Side-chain replacements in a minibinder against a DUF2625 protein

The target was a DUF2625 domain-containing protein from Pedobacter, possibly one domain of the full protein. Its site combined helical surfaces bearing aromatic, aliphatic and charged side chains with neighbouring loops and strands.

Target sequence: MFTAEELINKKDPAWPLVKKWIDSAKNKVEILSVDSTKAKEVLYNTQISTYSTLGSVIYNSGGIMVDNGWIRILGSGSERLNRSVSDWNKGKTVKEYGDNMPYLLVADDAVGGFFAINYGGLGPDIKNVYYLEPNSLTWQPLGAGYGEFLVFCFDSDLSKFYKGLRWSSWNQFIGNLDGTKTYSFRPYLWEEGTDIEKCTRKLVGIEEMYKFNIMKSKELKSAGEAKKEEPKTEQ

The starting binder had 79 residues and three helices: DEELDELLDKFLDARYEVARETMKEAEKLYDNLVAFFKMVSKGMDEFYDYMRDVLAEKTDLSDEEIEEEVEKFKDKFTA

A model of the two together, with the target as the first chain:
């Protein structure tokens, strides 16, 4: 494994690029404070160089909050986003640091969706970003890498792409959202015919949401296979 | 090579502008994330073809060396 010092690329780091993108962002973007000792630990534990945009986000931020915490892009951790790329993934996508991982969780949102970089466990397109949709609990290939994901977060019309996943008063509820929280809905967004405007909602911990969504995703996949073999039953 | 380094810096700015412009155009056509990013990815593939052409024209790099530079450049954005 490389040392943290070897992972810090002083010749050609990506952070100046990412910082320029943030400075030009159309969306509200907040760079969370970084602890340099923790940042080096996260680089070491992930084995990601600051040559890359992901490594630069880890090394130079405690995370990046978009739309007041609607999207939370993981970094090295901070008080408002009290989890890092490394400790969030340990026990979820990797057992021990340095092990091969099927995917890497890098961001999530306030509606129970999760973003990951694929390393083969989600599909064939290696190093592309996938989105675990809260309204289907399926991993959707975005067909683009982490760099394009960042530009999307910073510049794209998020109200358009979150249509049907944002309730009309969402911004009154999200303001300064704790990055360890997300919203759960009843009826569940993945149930047939669910309209988010008619759901009740509850703030829940992000780890509880991830574990539930992964478990339920597997359950729904198994149920869908049974439906293909038999007539649809009433739900 | 100082001249190659200057070209690579120009490619960083050009790549960002292509990504932004392609996303702006895809946004007009699609409200579905998968369709949106599929168009963006195609635009980025076209940028990398452009990058290969410019390197072949402006440098003495072999085809293999050009592919190595393009892949190293891509790695900056794919982690």
């Amino acid at each position: 494994m490389f040392t943290a010092e070897e992972l810090i690329n002083k010749k050609d780091p990506a952070w100046p690029l990412v910082k320029k993108w943030i400075d030009s962002a159309k969306n509200k973007v907040e760079i969370l404070s970084v602890d340099s000792t923790k940042a080096k630990e996260v680089l070491y534990n992930t084995q990601i160089s600051t040559y890359s945009t992901l490594g630069s986000v880890i090394y130079n931020s405690g995370g990046i909050m978009v739309d007041n915490g609607w999207i939370r892009i993981l970094g090295s951790g901070s008080e408002r986003l009290n989890r890092s790329v490394s400790d969030w993934n340990k026990g979820k996508t990797v057992k021990e640091y340095g092990d091969n991982m099927p995917y890497l969780l890098v961001a999530d949102d306030a509606v129970g969706g999760f973003f990951a970089i694929n390393y083969g466990g989600l599909g064939p397109d290696i190093k592309n970003v996938y989105y675990l949709e809260p309204n289907s609990l399926t991993w959707q290939p975005l067909g683009a890498g982490y760099g394009e994901f960042l530009v999307f977060c910073f510049d794209s019309d998020l109200s358009k792409f979150y249509k049907g996943l944002r309730w009309s008063s969402w911004n009154q509820f999200i303001g300064n959202l704790d990055g360890t929280k997300t919203y759960s809905f009843r009826p569940y967004l993945w149930e047939e015919g669910t309209d988010i405007e008619k759901c009740t909602r509850k703030l829940v911990g992000i780890e509880e949401m991830y574990k539930f969504n992964i478990m339920k995703s597997k359950e729904l996949k198994s149920a869908g296979e049974a439906k293909k073999e038999e007539p649809k039953t009433e739900q | 090579d100082e001249e190659l380094d200057e070209l690579l810096d120009k490619f960083l700015d050009a790549r960002y502008e292509v990504a932004r412009e392609t996303m702006k155009e895809a946004e007009k056509l699609y409200d579905n994330l998968v369709a949106f990013f599929k168009m963006v990815s195609k635009g980025m593939d076209e940028f990398y073809d452009y990058m290969r052409d410019v390197l072949a024209e402006k440098t003495d790099l072999s085809d293999e060396e050009i592919e190595e530079e393009v892949e190293k450049f891509k790695d900056k954005f794919t982690a």

All structures and effects on binding were computational predictions, and none was measured. Each round altered the incumbent, the best design so far, and was compared with it. Replaced residues below belong to the binder, and the residues they contacted belong to the target.

Round 1 combined D31G, F36V and D75E. Loop residue D31 had rested against K160, F36 in the second helix against F152 and F161, and D75 lay at the margin. Through these replacements, predicted affinity fell. V36 reached only F161 and G31 largely withdrew from K160, suggesting a cost to removing bulk here.

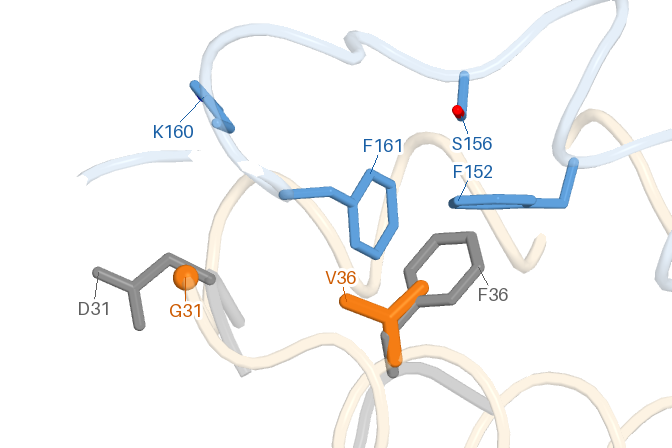
F36V and D31G near target F152, K160 and F161, with old side chains gray, new ones orange and target residues blue. In every panel, a dashed line is a polar contact in that particular model; a bond that most other predictions lack is treated as absent in the text.

Round 2 tested F37M and K72M. F37 had covered L142, A144, E148 and F152, while K72 in the third helix hydrogen-bonded through its backbone to Y51. Predicted binding was far worse than the incumbent's. M72 kept that bond, but M37 lost A144, perhaps because a flexible chain filled the patch less well than a ring.

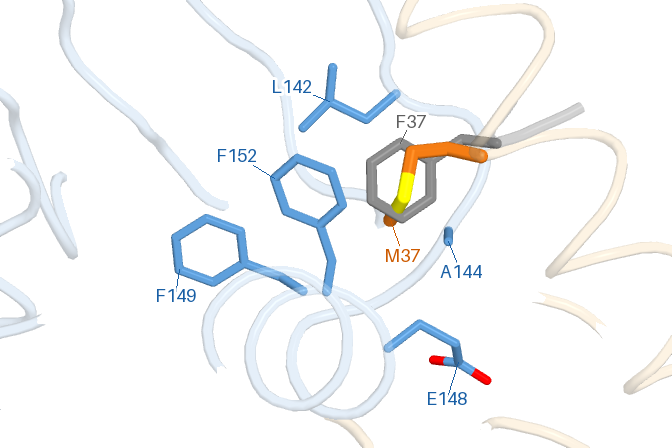
F37M beside target L142, A144, E148 and F152.

Round 3 introduced D31S, beside K160, and A79V, at the C-terminus against L54. Were the binder to adopt both, the expected result would be improved binding, and this variant became the incumbent. S31 still met K160, while the larger V79 added K127, a plausible but unisolated source of the gain.

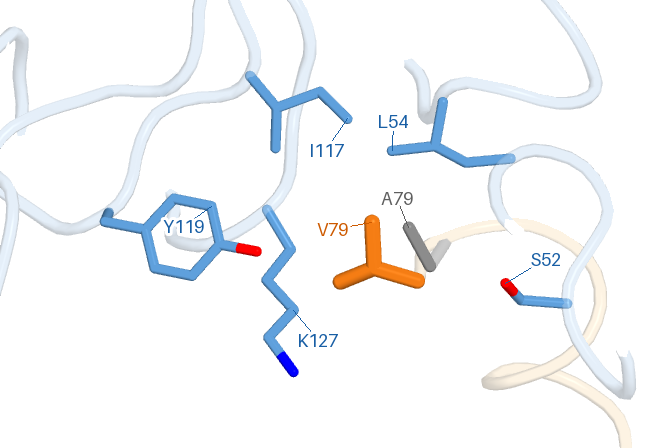
A79V beside target L54, I117 and K127.

Round 4 brought R20L, F36H and F77Y. R20 in the first helix had formed a salt bridge with D155, F36 lay against F152 and F161, and F77 against L17 and W21. In the model, the combination seemed to hurt binding severely. No reliable arrangement of the complex emerged, so the lost charge could not be separated from the added polarity at two hydrophobic contacts.

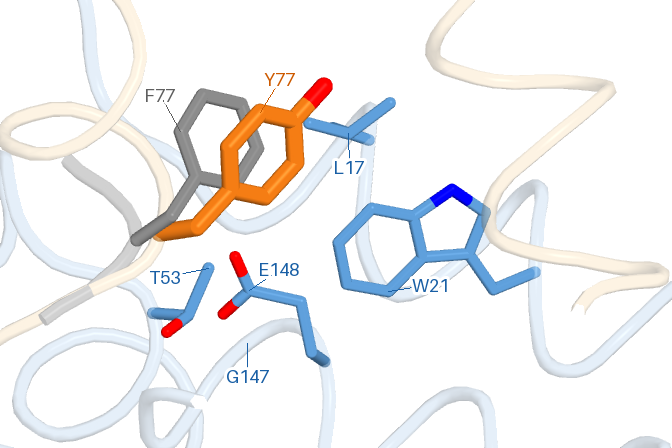
F77Y beside target L17, W21 and G147.

Round 5 tested M23I, K76M and F77R. M23 had touched E148, V151 and F152, K76 had paired with D12 and hydrogen-bonded to Y51 and T53, and F77 had adjoined L17 and W21. With these replacements, computed affinity dropped sharply. The binder shifted, with R77 taking over the polar contacts of K76 and abandoning the hydrophobic site, which probably suited a charge poorly. I23 also lost E148 and V151.

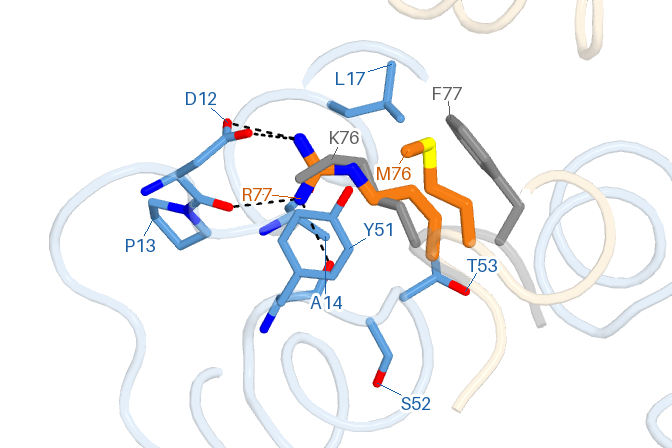
F77R and K76M near target D12, L17, Y51 and T53.

Round 6 paired Y16K with Y30H. Y16 had lain against W21 and V151, whereas Y30 only grazed the target. Modelled binding fell far below the incumbent's. H30 stayed peripheral, but K16 lost V151, and the salt bridge from binder D13 to target K20 disappeared. Lysine was probably a poor substitute for a ring on this nonpolar surface.

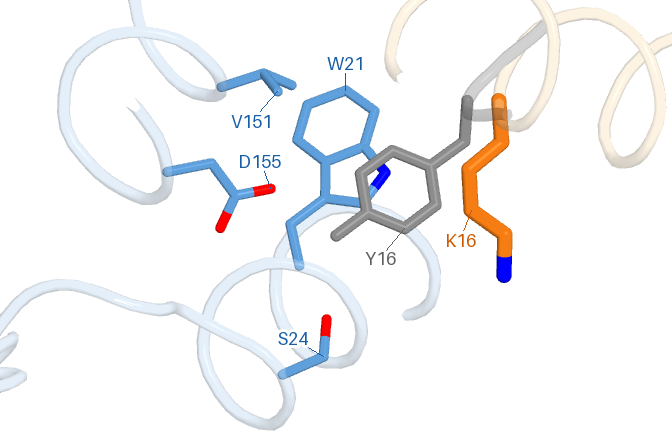
Y16K beside target W21, S24 and V151.

Round 7 introduced E27K and F73L. E27 had hydrogen-bonded to D157's backbone and to K160 and touched F161, while F73 merely brushed Y51. Adopting them would bring a large predicted loss of binding. The complex could not be placed with confidence. Lysine could not accept hydrogen bonds as glutamate did, although F73 might also have supported the binder's fold.

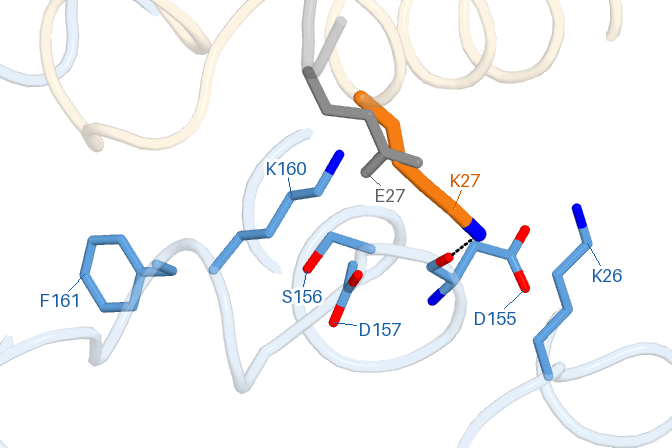
E27K near target D157, K160 and F161.

Round 8 combined R15K, Y16E and E27I, all in the first helix. R15 had paired with E148, Y16 had met W21 and V151, and E27 had bonded to D157 and K160. The set appeared very harmful to computed binding. No dependable placement was found, plausibly because a ring and a hydrogen-bond acceptor were lost together.

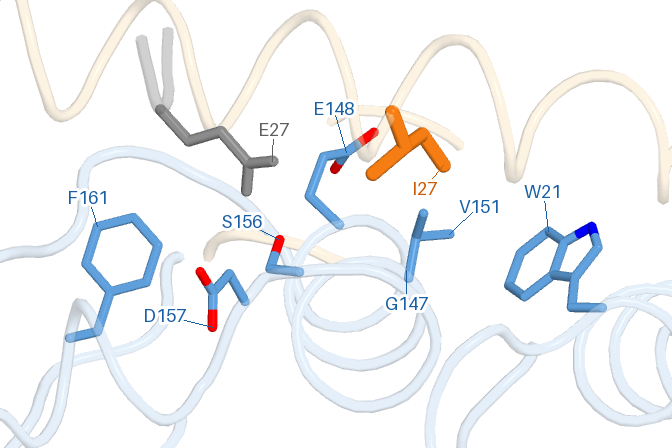
E27I laid onto the incumbent's pose, near target S156, D157 and F161.

Round 9 tested K28E, K38Q and D75E, at positions that skirted K160, L142 and Y51, respectively. Predicted affinity held steady, and the incumbent was retained. All three remained marginal, which probably explained why even a charge reversal was tolerated.

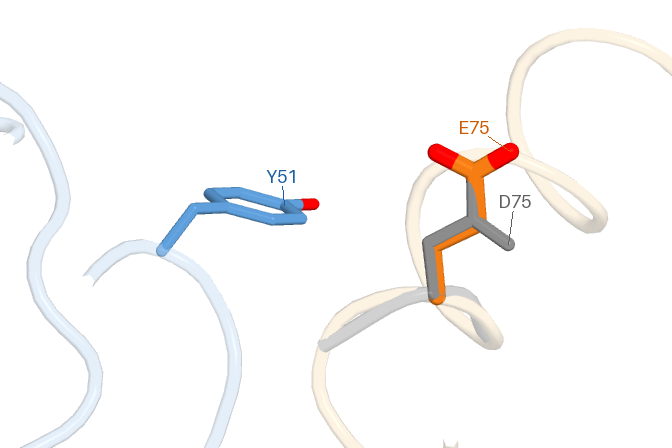
D75E beside target Y51.

Round 10 brought R20Q, E27N and K28E, altering the salt bridge to D155, the bonds to D157 and K160, and a peripheral lysine. Predicted binding was much poorer than the incumbent's. Q20 held D155 without a charge pair, and the shorter N27 lost D157. Since K28E had been tolerated, these two were the likelier causes.

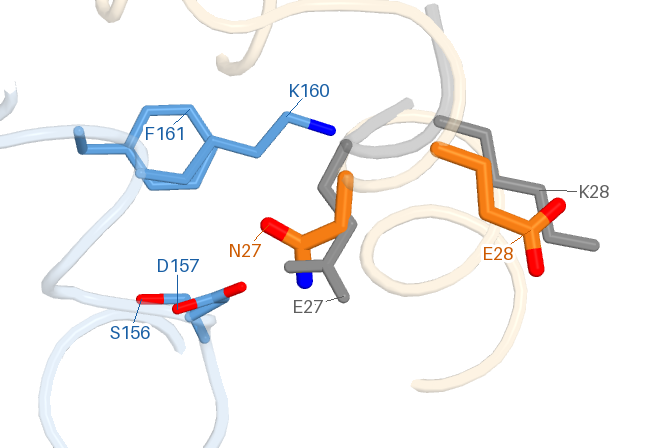
E27N and K28E near target D157, K160 and F161.

Round 11 paired E27L with F37L, replacing the glutamate bonded to D157 and the ring spanning L142, A144, E148 and F152. Were both adopted, a large loss of binding would be expected. The model gave no trustworthy complex. Leucine offered neither a polar tip nor a broad face, and either deficit might have mattered.

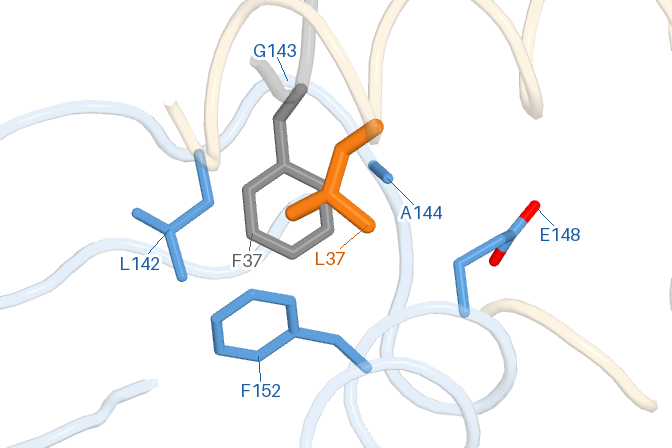
F37L beside target L142, A144, E148 and F152.

Round 12 introduced Y16V, K38N and K76W. Y16 had contacted W21 and V151, K38 had grazed L142, and K76 had engaged D12, L17, Y51 and T53. The trio seemed to damage modelled binding badly. The binder's position was uncertain, but valine might have been too small and tryptophan too bulky.

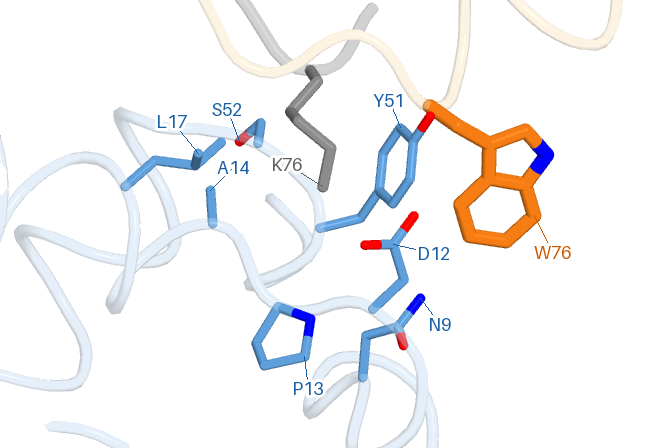
K76W laid onto the incumbent's pose, near target D12, L17 and Y51.

Round 13 tested F36T, K72Y and K76Q. F36 had met F152 and F161, K72 had bonded to Y51, and K76 had paired with D12. Through these replacements, predicted affinity fell steeply. Y72 gained a hydrogen bond to D12 and Q76 kept several bonds without the salt bridge, but T36 made no lasting contact. As in round 1, shrinking position 36 was a likely cost.

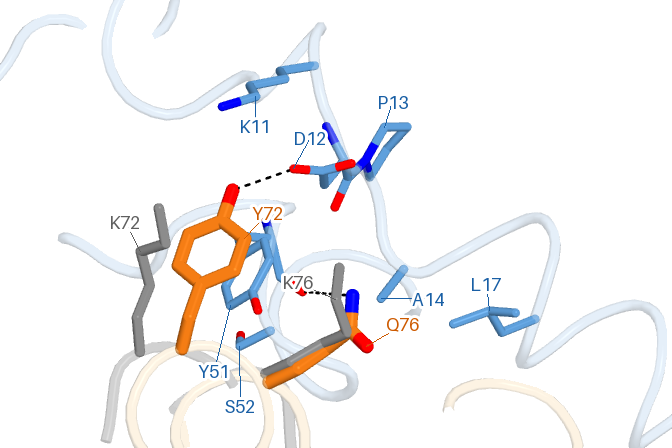
K76Q and K72Y near target D12, A14 and Y51.

Round 14 combined R15W, Y16F and K72R. R15 had paired with E148, Y16 had lain against W21 and V151, and K72 had bonded to Y51. Predicted binding surpassed that of the incumbent, which this variant replaced. W15 spread across W21, G147, E148 and V151, F16 preserved the tyrosine's contacts, and R72 leaned against Y51. Broader nonpolar contact probably outweighed the lost salt bridge, though no replacement was isolated.

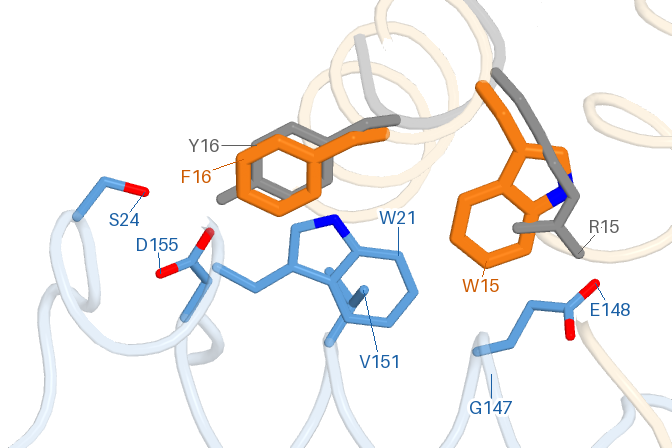
Y16F and R15W beside target W21, G147, E148 and V151.

Round 15 paired L12A, against L17, with S31D, against K160. Taking on both would leave predicted binding about the same, so the incumbent stood. Both contacts persisted. That aspartate could return at position 31 hinted that V79 had supplied the gain in round 3.

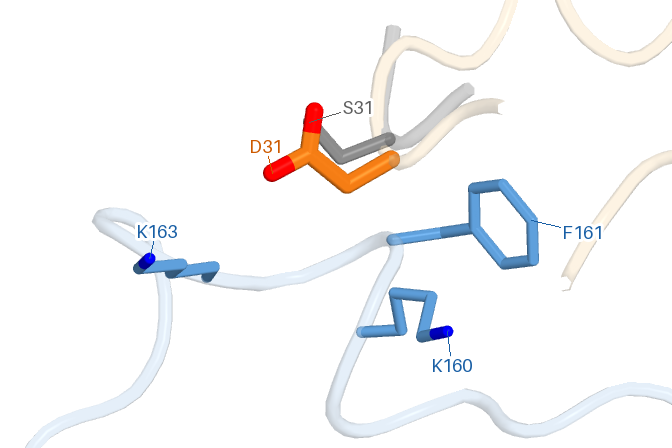
S31D near target K160, F161 and K163.

Round 16 brought L12Q, M23W and F36K. L12 had touched L17, M23 had met E148, V151 and F152, and F36 had adjoined F152 and F161. These seemed to hurt computed binding. Q12 gained a hydrogen bond to target D12, but W23 lost E148 and K36 left both phenylalanines, again suggesting a need for a nonpolar ring at position 36.

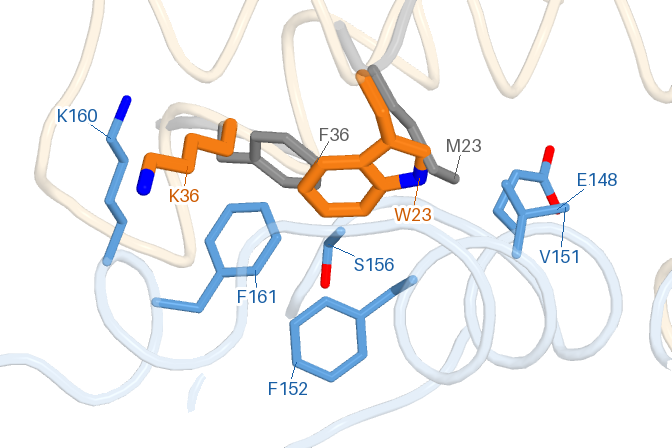
M23W and F36K near target V151, F152, K160 and F161.

Round 17 tested R72Y and K76M. R72 had lain along Y51, and K76 had engaged D12, L17, Y51 and T53. Modelled affinity held steady, and the incumbent remained. Y72 kept the arginine's contacts, while M76 lost D12 and L17 but retained its backbone bonds to T53. The salt bridge thus appeared dispensable here, pointing to F77R or M23I as the trouble in round 5.

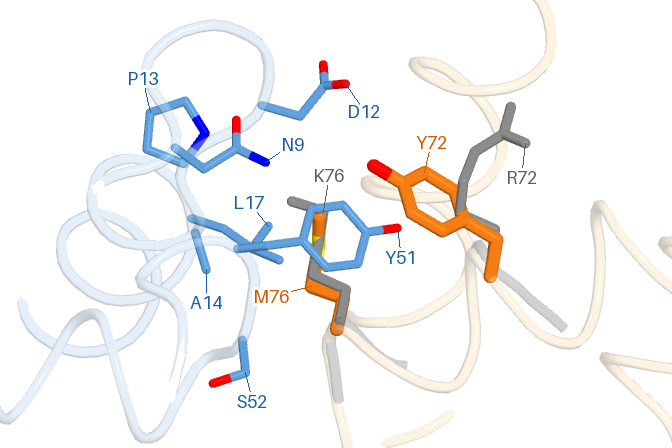
K76M and R72Y near target D12, L17, Y51 and T53.

The best design came from round 14 and carried R15W, Y16F, D31S, K72R and A79V. Its interface was modelled confidently, and it was predicted to bind far better than the starting design.

Final sequence: DEELDELLDKFLDAWFEVARETMKEAEKLYSNLVAFFKMVSKGMDEFYDYMRDVLAEKTDLSDEEIEEEVERFKDKFTV

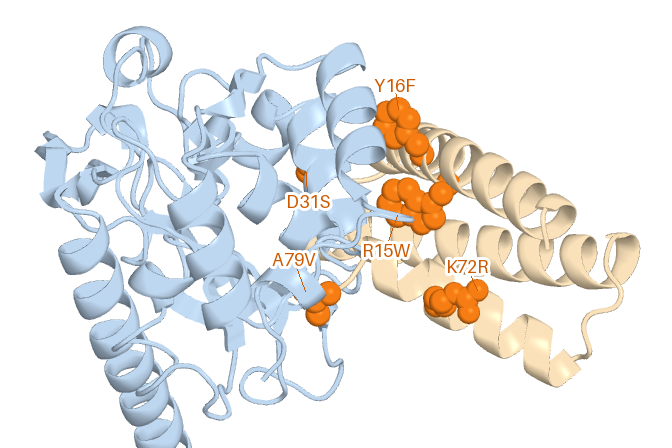
The final complex, with the target pale blue, the binder pale orange and side chains that differ from the start as orange spheres.

Although replacements were always tested in groups, the predictions favored aromatic residues at binder positions 15 and 16 against target W21 and V151, phenylalanines at 36 and 37 around target F152, and phenylalanine at 77 against target L17 and W21. They also favored keeping binder M23 beside these hydrophobic contacts, R20 paired with target D155, and E27 bonded to the backbone of target D157, with valine a plausible asset at 79. Binder positions 12, 28, 31, 38, 72, 75 and 76 tolerated some variation, the last two helix-three contacts at 72 and 76 relying partly on backbone bonds. The changes to avoid were smaller or charged side chains at positions 16, 36, 37 and 77, and replacement of the glutamate at 27.